# Fitting a minibinder to a nucleotidyltransferase surface

How can a small protein grip a surface that is partly oily and partly charged? Nonpolar groups favor burial, while polar groups need new partners for the water they lose. A site on a polymerase beta nucleotidyltransferase domain-containing protein from Cyanophyceae poses this problem to a 78-residue minibinder.

Target sequence: MGKFSADAMQRYILTAKQREQQTLQRRQDRQAQAMMIASTAAQLLRDLFGASRVVVFGSLVSDRFNEASDIDLAVWDLPESRYFQAVGKLQGLSELAIDLVRVETASADLLGAIGQGTEL

Starting binder: PVEMKDLAGLFDSIAFRYQDKGELPTKKELKRLKKAILSMDKKLIKQIKGVILRLKEHGGPQELIEFAEKMVEELEKQ

This is the structural model for those sequences.
Amino acid sequence: MGKFSADAMQRYILTAKQREQQTLQRRQDRQAQAMMIASTAAQLLRDLFGASRVVVFGSLVSDRFNEASDIDLAVWDLPESRYFQAVGKLQGLSELAIDLVRVETASADLLGAIGQGTEL
Amino acid sequence: PVEMKDLAGLFDSIAFRYQDKGELPTKKELKRLKKAILSMDKKLIKQIKGVILRLKEHGGPQELIEFAEKMVEELEKQ
Repeated sequence: MGKFSADAMQRYILTAKQREQQTLQRRQDRQAQAMMIASTAAQLLRDLFGASRVVVFGSLVSDRFNEASDIDLAVWDLPESRYFQAVGKLQGLSELAIDLVRVETASADLLGAIGQGTEL
Repeated sequence: PVEMKDLAGLFDSIAFRYQDKGELPTKKELKRLKKAILSMDKKLIKQIKGVILRLKEHGGPQELIEFAEKMVEELEKQ
């Protein structure tokens, strides 16, 4: 026999709130870790590949970041001839996918998203 | 069946070696690429062309680009 009670309802509400808080915390932790990886990638692009400027954009700088999200980086002054070399080097930093865009070839839509990003 | 992720990875591996060591695609790599592309669902042709465009925009080896374009044409005709 199922019973409704104020105590049962209150415990249900508290457990749901606890699950929501845990989910939010895990998302925030993953996002913070991804930002650290993005910062490391930016330093590597500048130091090893001569890039002048790096911006993180897309879901990582939004409230839509999730476990399936890529790290989206825009880079200035990375030579065309070293792009795939840089991509290969960056993939070694994390199991998260790093999507690297040279701004010199970016579409207008992509430039708009990059403009909303955060300089690293 | 080969997924787009696996195909893109094969392109990136060949392009990385070209830019890192100046090496052209091997016959074995081109055979793998042909088999992978021709086994794909035709719905994915736009995505495959996007990978080829990325090679063009970033200094990928011309031999790989031309080969991949030919294989896309062959897939389109199936």

All structures and outcomes here come from computation, not from experiment. Each variant makes one binder mutation in the incumbent, the best design so far, which is initially the starting binder.

## p.Arg54His

Problem: What is the predicted binding outcome of p.Arg54His?

Solution: A large reduction. In binder helix 3, Arg54 hydrogen-bonds to target Tyr83 and lies against Tyr83 and Phe84. The variant cannot be placed reliably on the target, perhaps because histidine lacks arginine's reach. Arg54 stays.

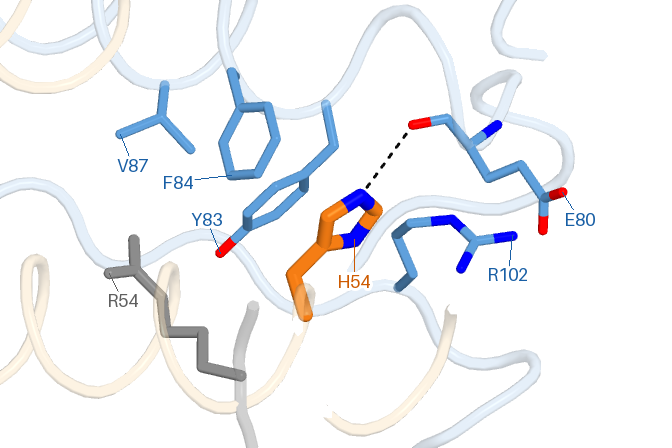
The p.Arg54His site, with the old side chain gray, the new one orange, and target residues including Tyr83 and Phe84 blue. The close-ups each come from a single predicted structure, whose polar contacts are dashed; the discussion ignores those that don't recur across predictions.

## p.Asp20Tyr

Problem: If you try p.Asp20Tyr, what outcome for binding would you anticipate?

Solution: A steep predicted decline. Asp20, in binder helix 1, hydrogen-bonds to target Gln85. Tyrosine yields no dependable model of the complex, and its bulky ring may be unable to reproduce that short polar link. The incumbent stands.

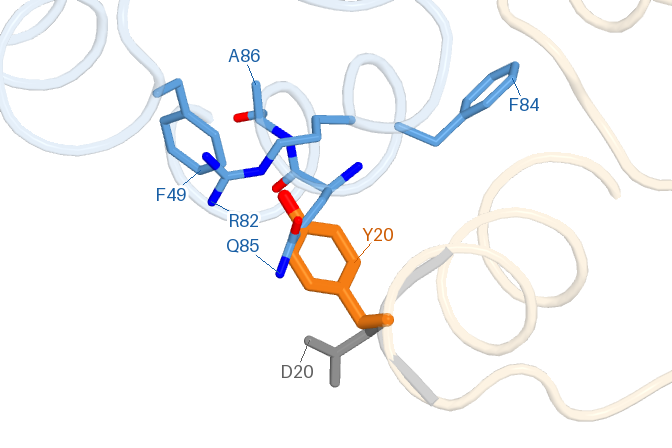
The p.Asp20Tyr variant laid onto the incumbent's pose, near target Arg82, Phe84 and Gln85.

## p.Gln19Trp

Problem: Compare the p.Gln19Trp variant with the incumbent: which is predicted to bind more tightly?

Solution: The incumbent, by far. Gln19, in binder helix 1, hydrogen-bonds to the target backbone at Glu80, Ser81, Tyr83, Phe84 and Gln85, and rests against Ser81, Arg82 and Phe84. The variant's placement is uncertain, but tryptophan probably cannot fit where the slim amide does.

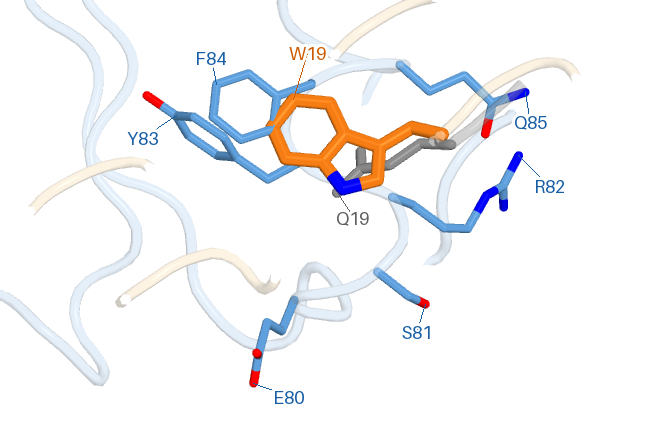
The p.Gln19Trp variant overlaid on the incumbent's pose, beside target Glu80 through Gln85.

## p.Gln19Glu

Problem: Would p.Gln19Glu be a gain or a loss for predicted binding?

Solution: A large loss. Glutamate nearly matches glutamine in shape, yet no convincing bound arrangement emerges. It cannot donate hydrogen bonds to the target's backbone carbonyls, and its charge is probably costly to bury. Binder Gln19 remains.

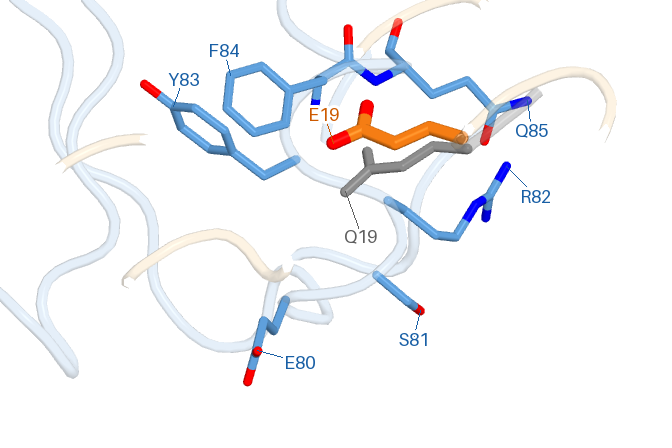
The p.Gln19Glu variant on the incumbent's pose, with target Glu80 through Gln85.

## p.Arg54Trp

Problem: Would p.Arg54Trp hurt the binder's modelled grip on the target?

Solution: Yes, it is predicted to weaken binding greatly. An aromatic ring might seem suited to target Tyr83 and Phe84, but the variant finds no trustworthy position. As with histidine, a rigid ring may be a poor substitute for a flexible chain with a charged tip. Arginine is kept.

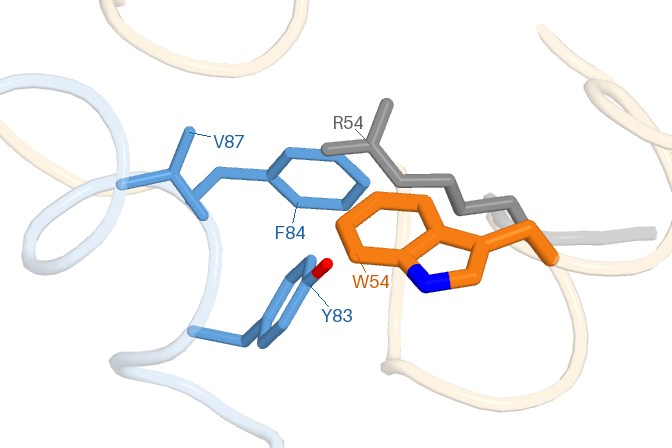
The p.Arg54Trp variant laid onto the incumbent's pose, near target Tyr83, Phe84 and Val87.

## p.Ala15Val

Problem: Does p.Ala15Val impair predicted binding?

Solution: Yes, severely. Ala15, in binder helix 1, sits against target Phe84. Valine leaves the binding geometry unresolved, which suggests there is too little room for a branched side chain. Alanine stays.

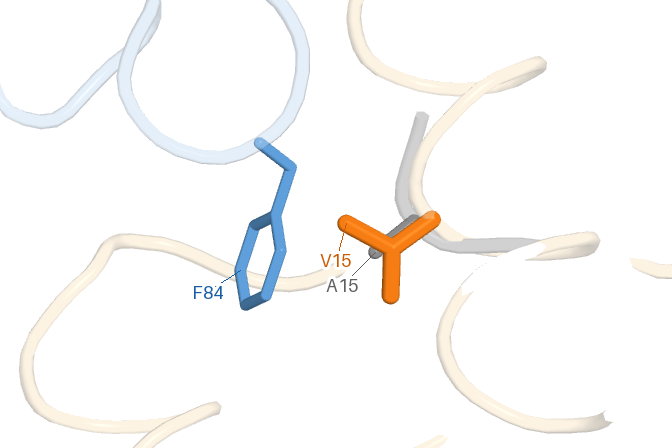
The p.Ala15Val variant overlaid on the incumbent's pose, beside target Phe84.

## p.His58Trp

Problem: What is the computed binding outcome of p.His58Trp?

Solution: A sharp reduction. His58, in binder helix 3, touches target Tyr83, Phe84 and Arg102 and hydrogen-bonds to Arg102. The variant's model is too uncertain to read, though the larger ring may crowd these neighbors. The incumbent holds.

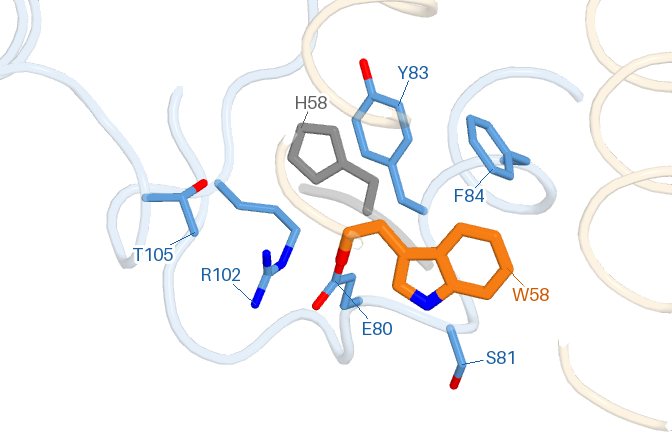
The p.His58Trp site, with target Tyr83, Phe84, Arg102 and Thr105.

## p.Gln19His

Problem: If you try p.Gln19His, what would you expect for binding?

Solution: A large predicted decline. Histidine can both donate and accept hydrogen bonds, but no reliable complex results. Its ring presumably cannot present those groups to the target backbone as glutamine's amide does, so binder Gln19 is retained.

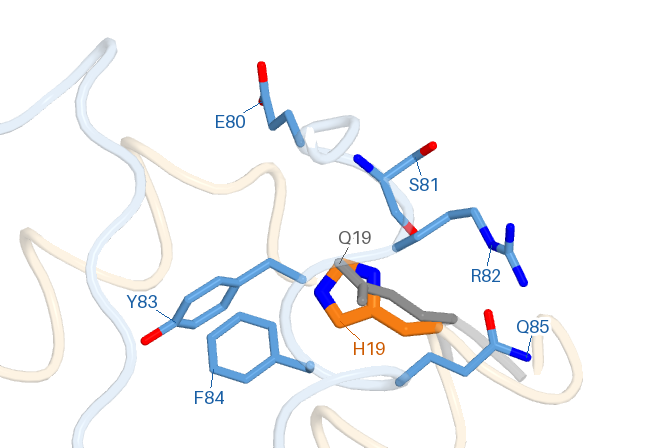
The p.Gln19His variant on the incumbent's pose, alongside target Glu80 through Gln85.

## p.Ala15Asp

Problem: Between the p.Ala15Asp variant and the incumbent, which is expected to bind more tightly?

Solution: The incumbent, by a wide margin. Aspartate replaces the methyl group facing target Phe84 with a larger, charged group, and the binder's position becomes uncertain. Together with valine, this suggests that size matters here, with charge a possible further penalty.

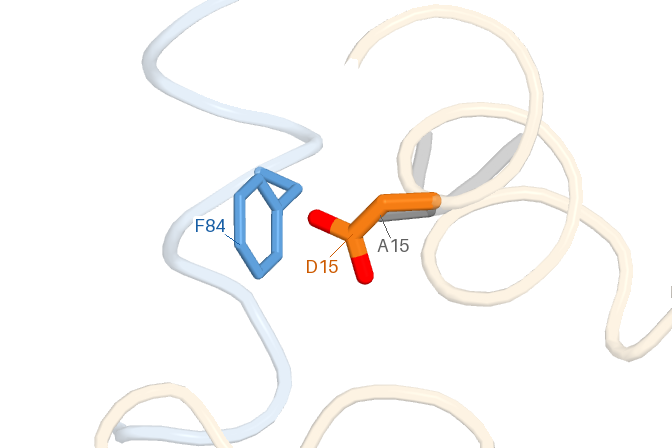
The p.Ala15Asp variant laid onto the incumbent's pose, next to target Phe84.

## p.His58Ser

Problem: Would p.His58Ser be a gain or a loss for modelled binding?

Solution: A heavy loss. No clear binding mode emerges, and serine is probably too short to cover target Tyr83 and Phe84 as histidine does. Binder His58 stays.

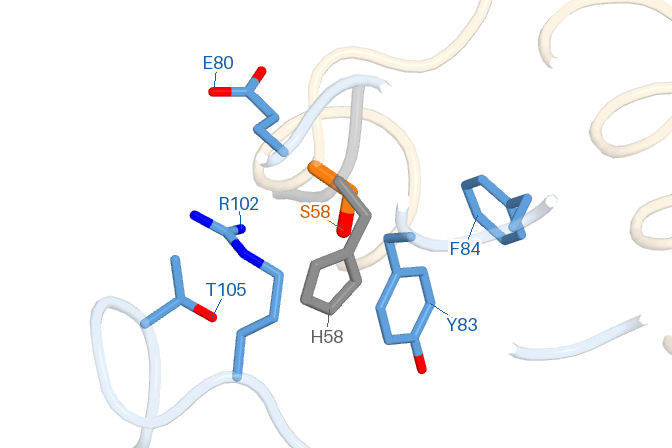
The p.His58Ser variant overlaid on the incumbent's pose, near target Tyr83, Phe84 and Arg102.

## p.Asp12Tyr

Problem: Would p.Asp12Tyr hurt the binder's predicted grip?

Solution: No, it is predicted to improve it greatly. Asp12, in binder helix 1, lies against target Phe84, whereas tyrosine settles on Val87 and Gly88. A broad ring plausibly suits this nonpolar patch, where glycine leaves room, better than a carboxylate does.

The whole binder also shifts. Its Lys5 meets target Glu95, its Ala8 meets target Gln91, and its Glu3 comes near the like charge of Glu95. Binder Phe16 leaves target Gly88, while binder Gln19 loses its contact with Arg82 and its hydrogen bond to the Tyr83 backbone. This variant becomes the incumbent.

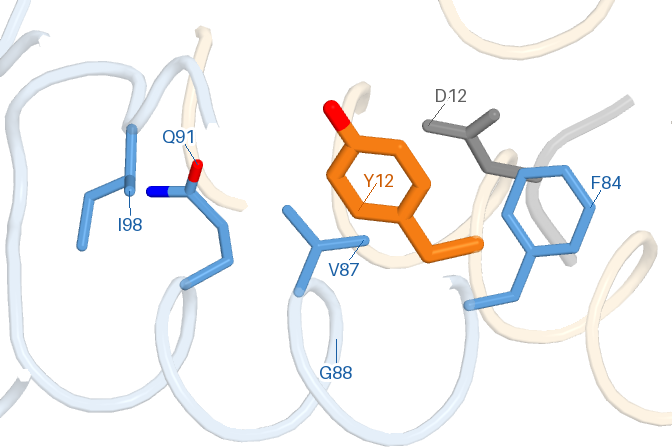
The p.Asp12Tyr site, with target Phe84, Val87, Gly88 and Gln91.

## p.Gly50Lys

Problem: Does p.Gly50Lys impair computed binding?

Solution: No, it improves it. Gly50, in binder helix 3, has no lasting contact with the target. Lysine forms salt bridges with target Asp70, Asp72 and Asp99 and also leans on Asp99. Pairing a long, positive side chain with this acidic cluster likely explains the gain. The mutation is carried forward.

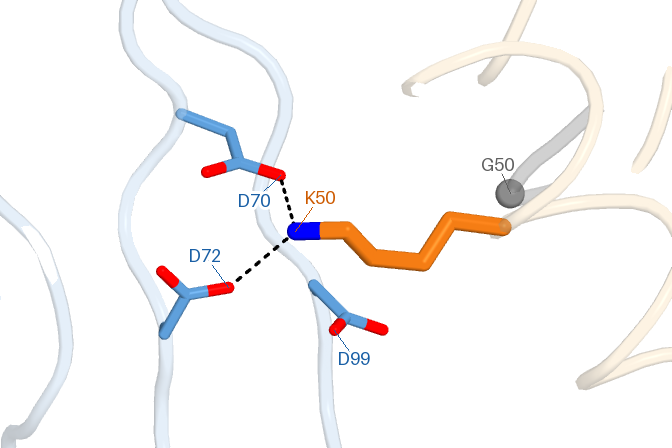
The p.Gly50Lys site, with target Asp70, Asp72 and Asp99.

## p.Glu3Leu

Problem: What is the predicted binding outcome of p.Glu3Leu?

Solution: An improvement. Glu3, in a binder loop, holds its negative charge near target Glu95. Leucine rests against that residue instead, presumably relieving the repulsion.

Binder Tyr12 adds contacts with target Phe84 and Gln91, and binder Lys5 reaches target Ala97 while losing a salt bridge to Glu95. Binder Gln19 also gives up its hydrogen bond to the target's Glu80 backbone. This variant takes over as incumbent.

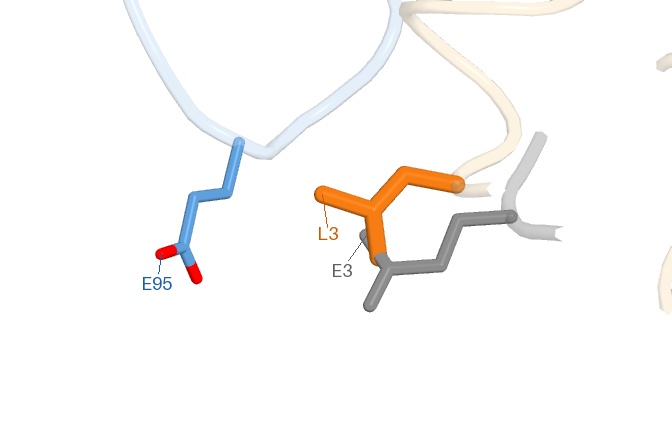
The p.Glu3Leu site, beside target Glu95.

## p.His58Asn

Problem: If you try p.His58Asn, what outcome would you anticipate?

Solution: Essentially no change in predicted binding. Asparagine keeps histidine's contacts with target Tyr83 and Phe84 and makes a hydrogen bond to Arg102, which the incumbent now lacks. Binder Gln19 regains its bond to the target's Glu80 backbone, but binder Leu3 and Lys43 lose touch with target Glu95 and Ala68, respectively. A medium-sized polar side chain apparently suffices. The incumbent keeps His58.

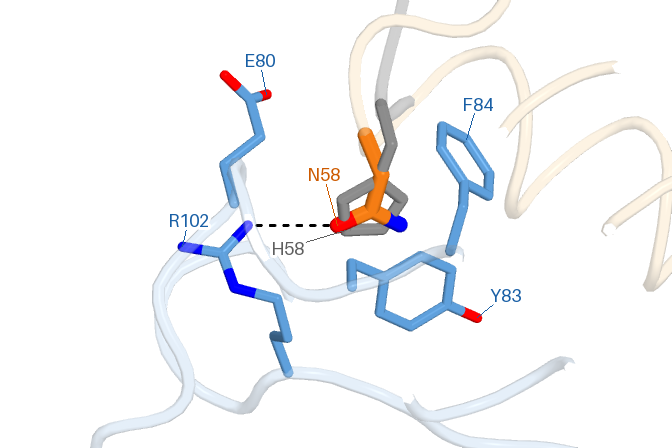
The p.His58Asn site, with target Glu80, Tyr83, Phe84 and Arg102.

## p.Tyr12Val

Problem: Compare the p.Tyr12Val variant with the incumbent: which is modelled to bind more tightly?

Solution: The incumbent, by far. Binder Tyr12 spans target Phe84, Val87, Gly88 and Gln91, while valine reaches only Val87. Binder Leu3 and Lys5 also part from target Glu95 and Ala97, respectively, although binder Leu44 picks up target Ala68. Nonpolar character seems insufficient without the ring's breadth, and Tyr12 stays.

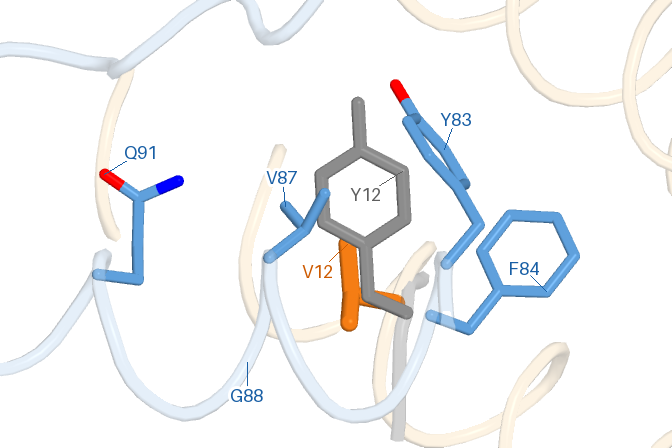
The p.Tyr12Val site, with target Phe84, Val87, Gly88 and Gln91.

## p.Arg17Lys

Problem: Would p.Arg17Lys be a gain or a loss for predicted binding?

Solution: Neither one. At this position in binder helix 1, both side chains are positive and neither consistently touches the target. Changes elsewhere may offset each other: binder His58 gains packing and a hydrogen bond with target Arg102, while binder Lys43 and Lys50 stop resting on target Ala68 and Asp99, respectively. Arg17 remains.

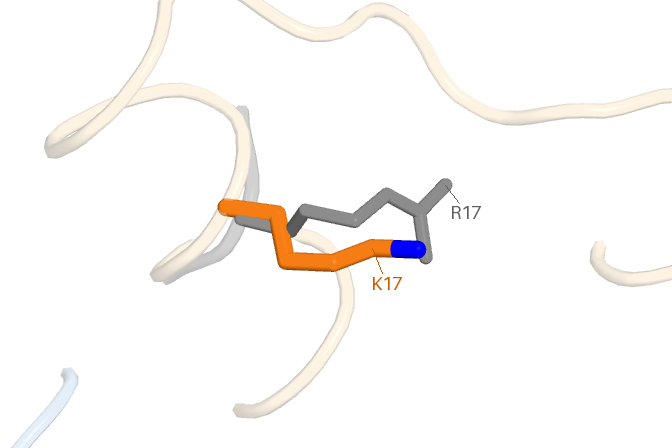
The p.Arg17Lys site, with no target residue close enough to draw.

## The resulting design

The best design overall combines p.Asp12Tyr, p.Gly50Lys and p.Glu3Leu. It is predicted to bind far better than the start, and its interface is modelled with confidence.

Final binder: PVLMKDLAGLFYSIAFRYQDKGELPTKKELKRLKKAILSMDKKLIKQIKKVILRLKEHGGPQELIEFAEKMVEELEKQ

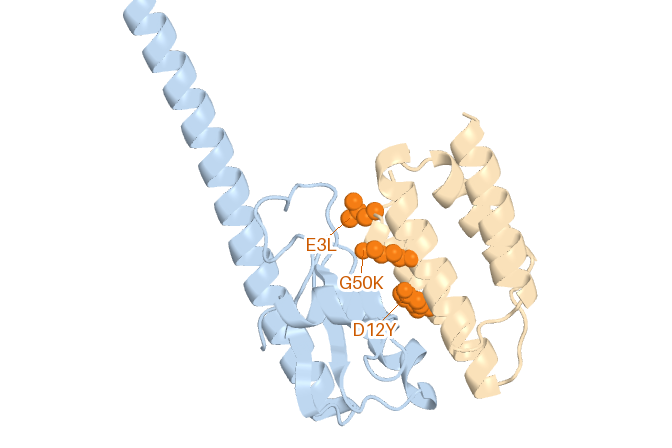
The whole final complex, with the target pale blue, the binder pale orange, and the changed binder side chains Leu3, Tyr12 and Lys50 as orange spheres.

## What this target wants from a binder

The predictions favor covering the target helix around Phe84 with closely fitted side chains. Binder position 12 does best with a broad aromatic ring and position 15 with a small alanine, while Phe16 and Leu55 help surround the target's Phe84. Position 19 prefers glutamine to every replacement tried, although in the final model its steady role is packing against target Ser81 and Phe84. Position 58 suits a medium-sized polar residue, histidine or asparagine.

Around this core, the predictions favor long, positive side chains facing the target's aspartates: binder Lys50 pairs with Asp70 and Asp72, and binder Arg54 with Asp99. Beside target Glu95, an uncharged leucine at binder position 3 is preferred to another acid.

The binder choices to avoid, by these predictions, are aspartate or valine at 12, added bulk at 15, a ring or an acid at 19, tyrosine at 20, a ring at 54, and a much larger or much smaller side chain at 58.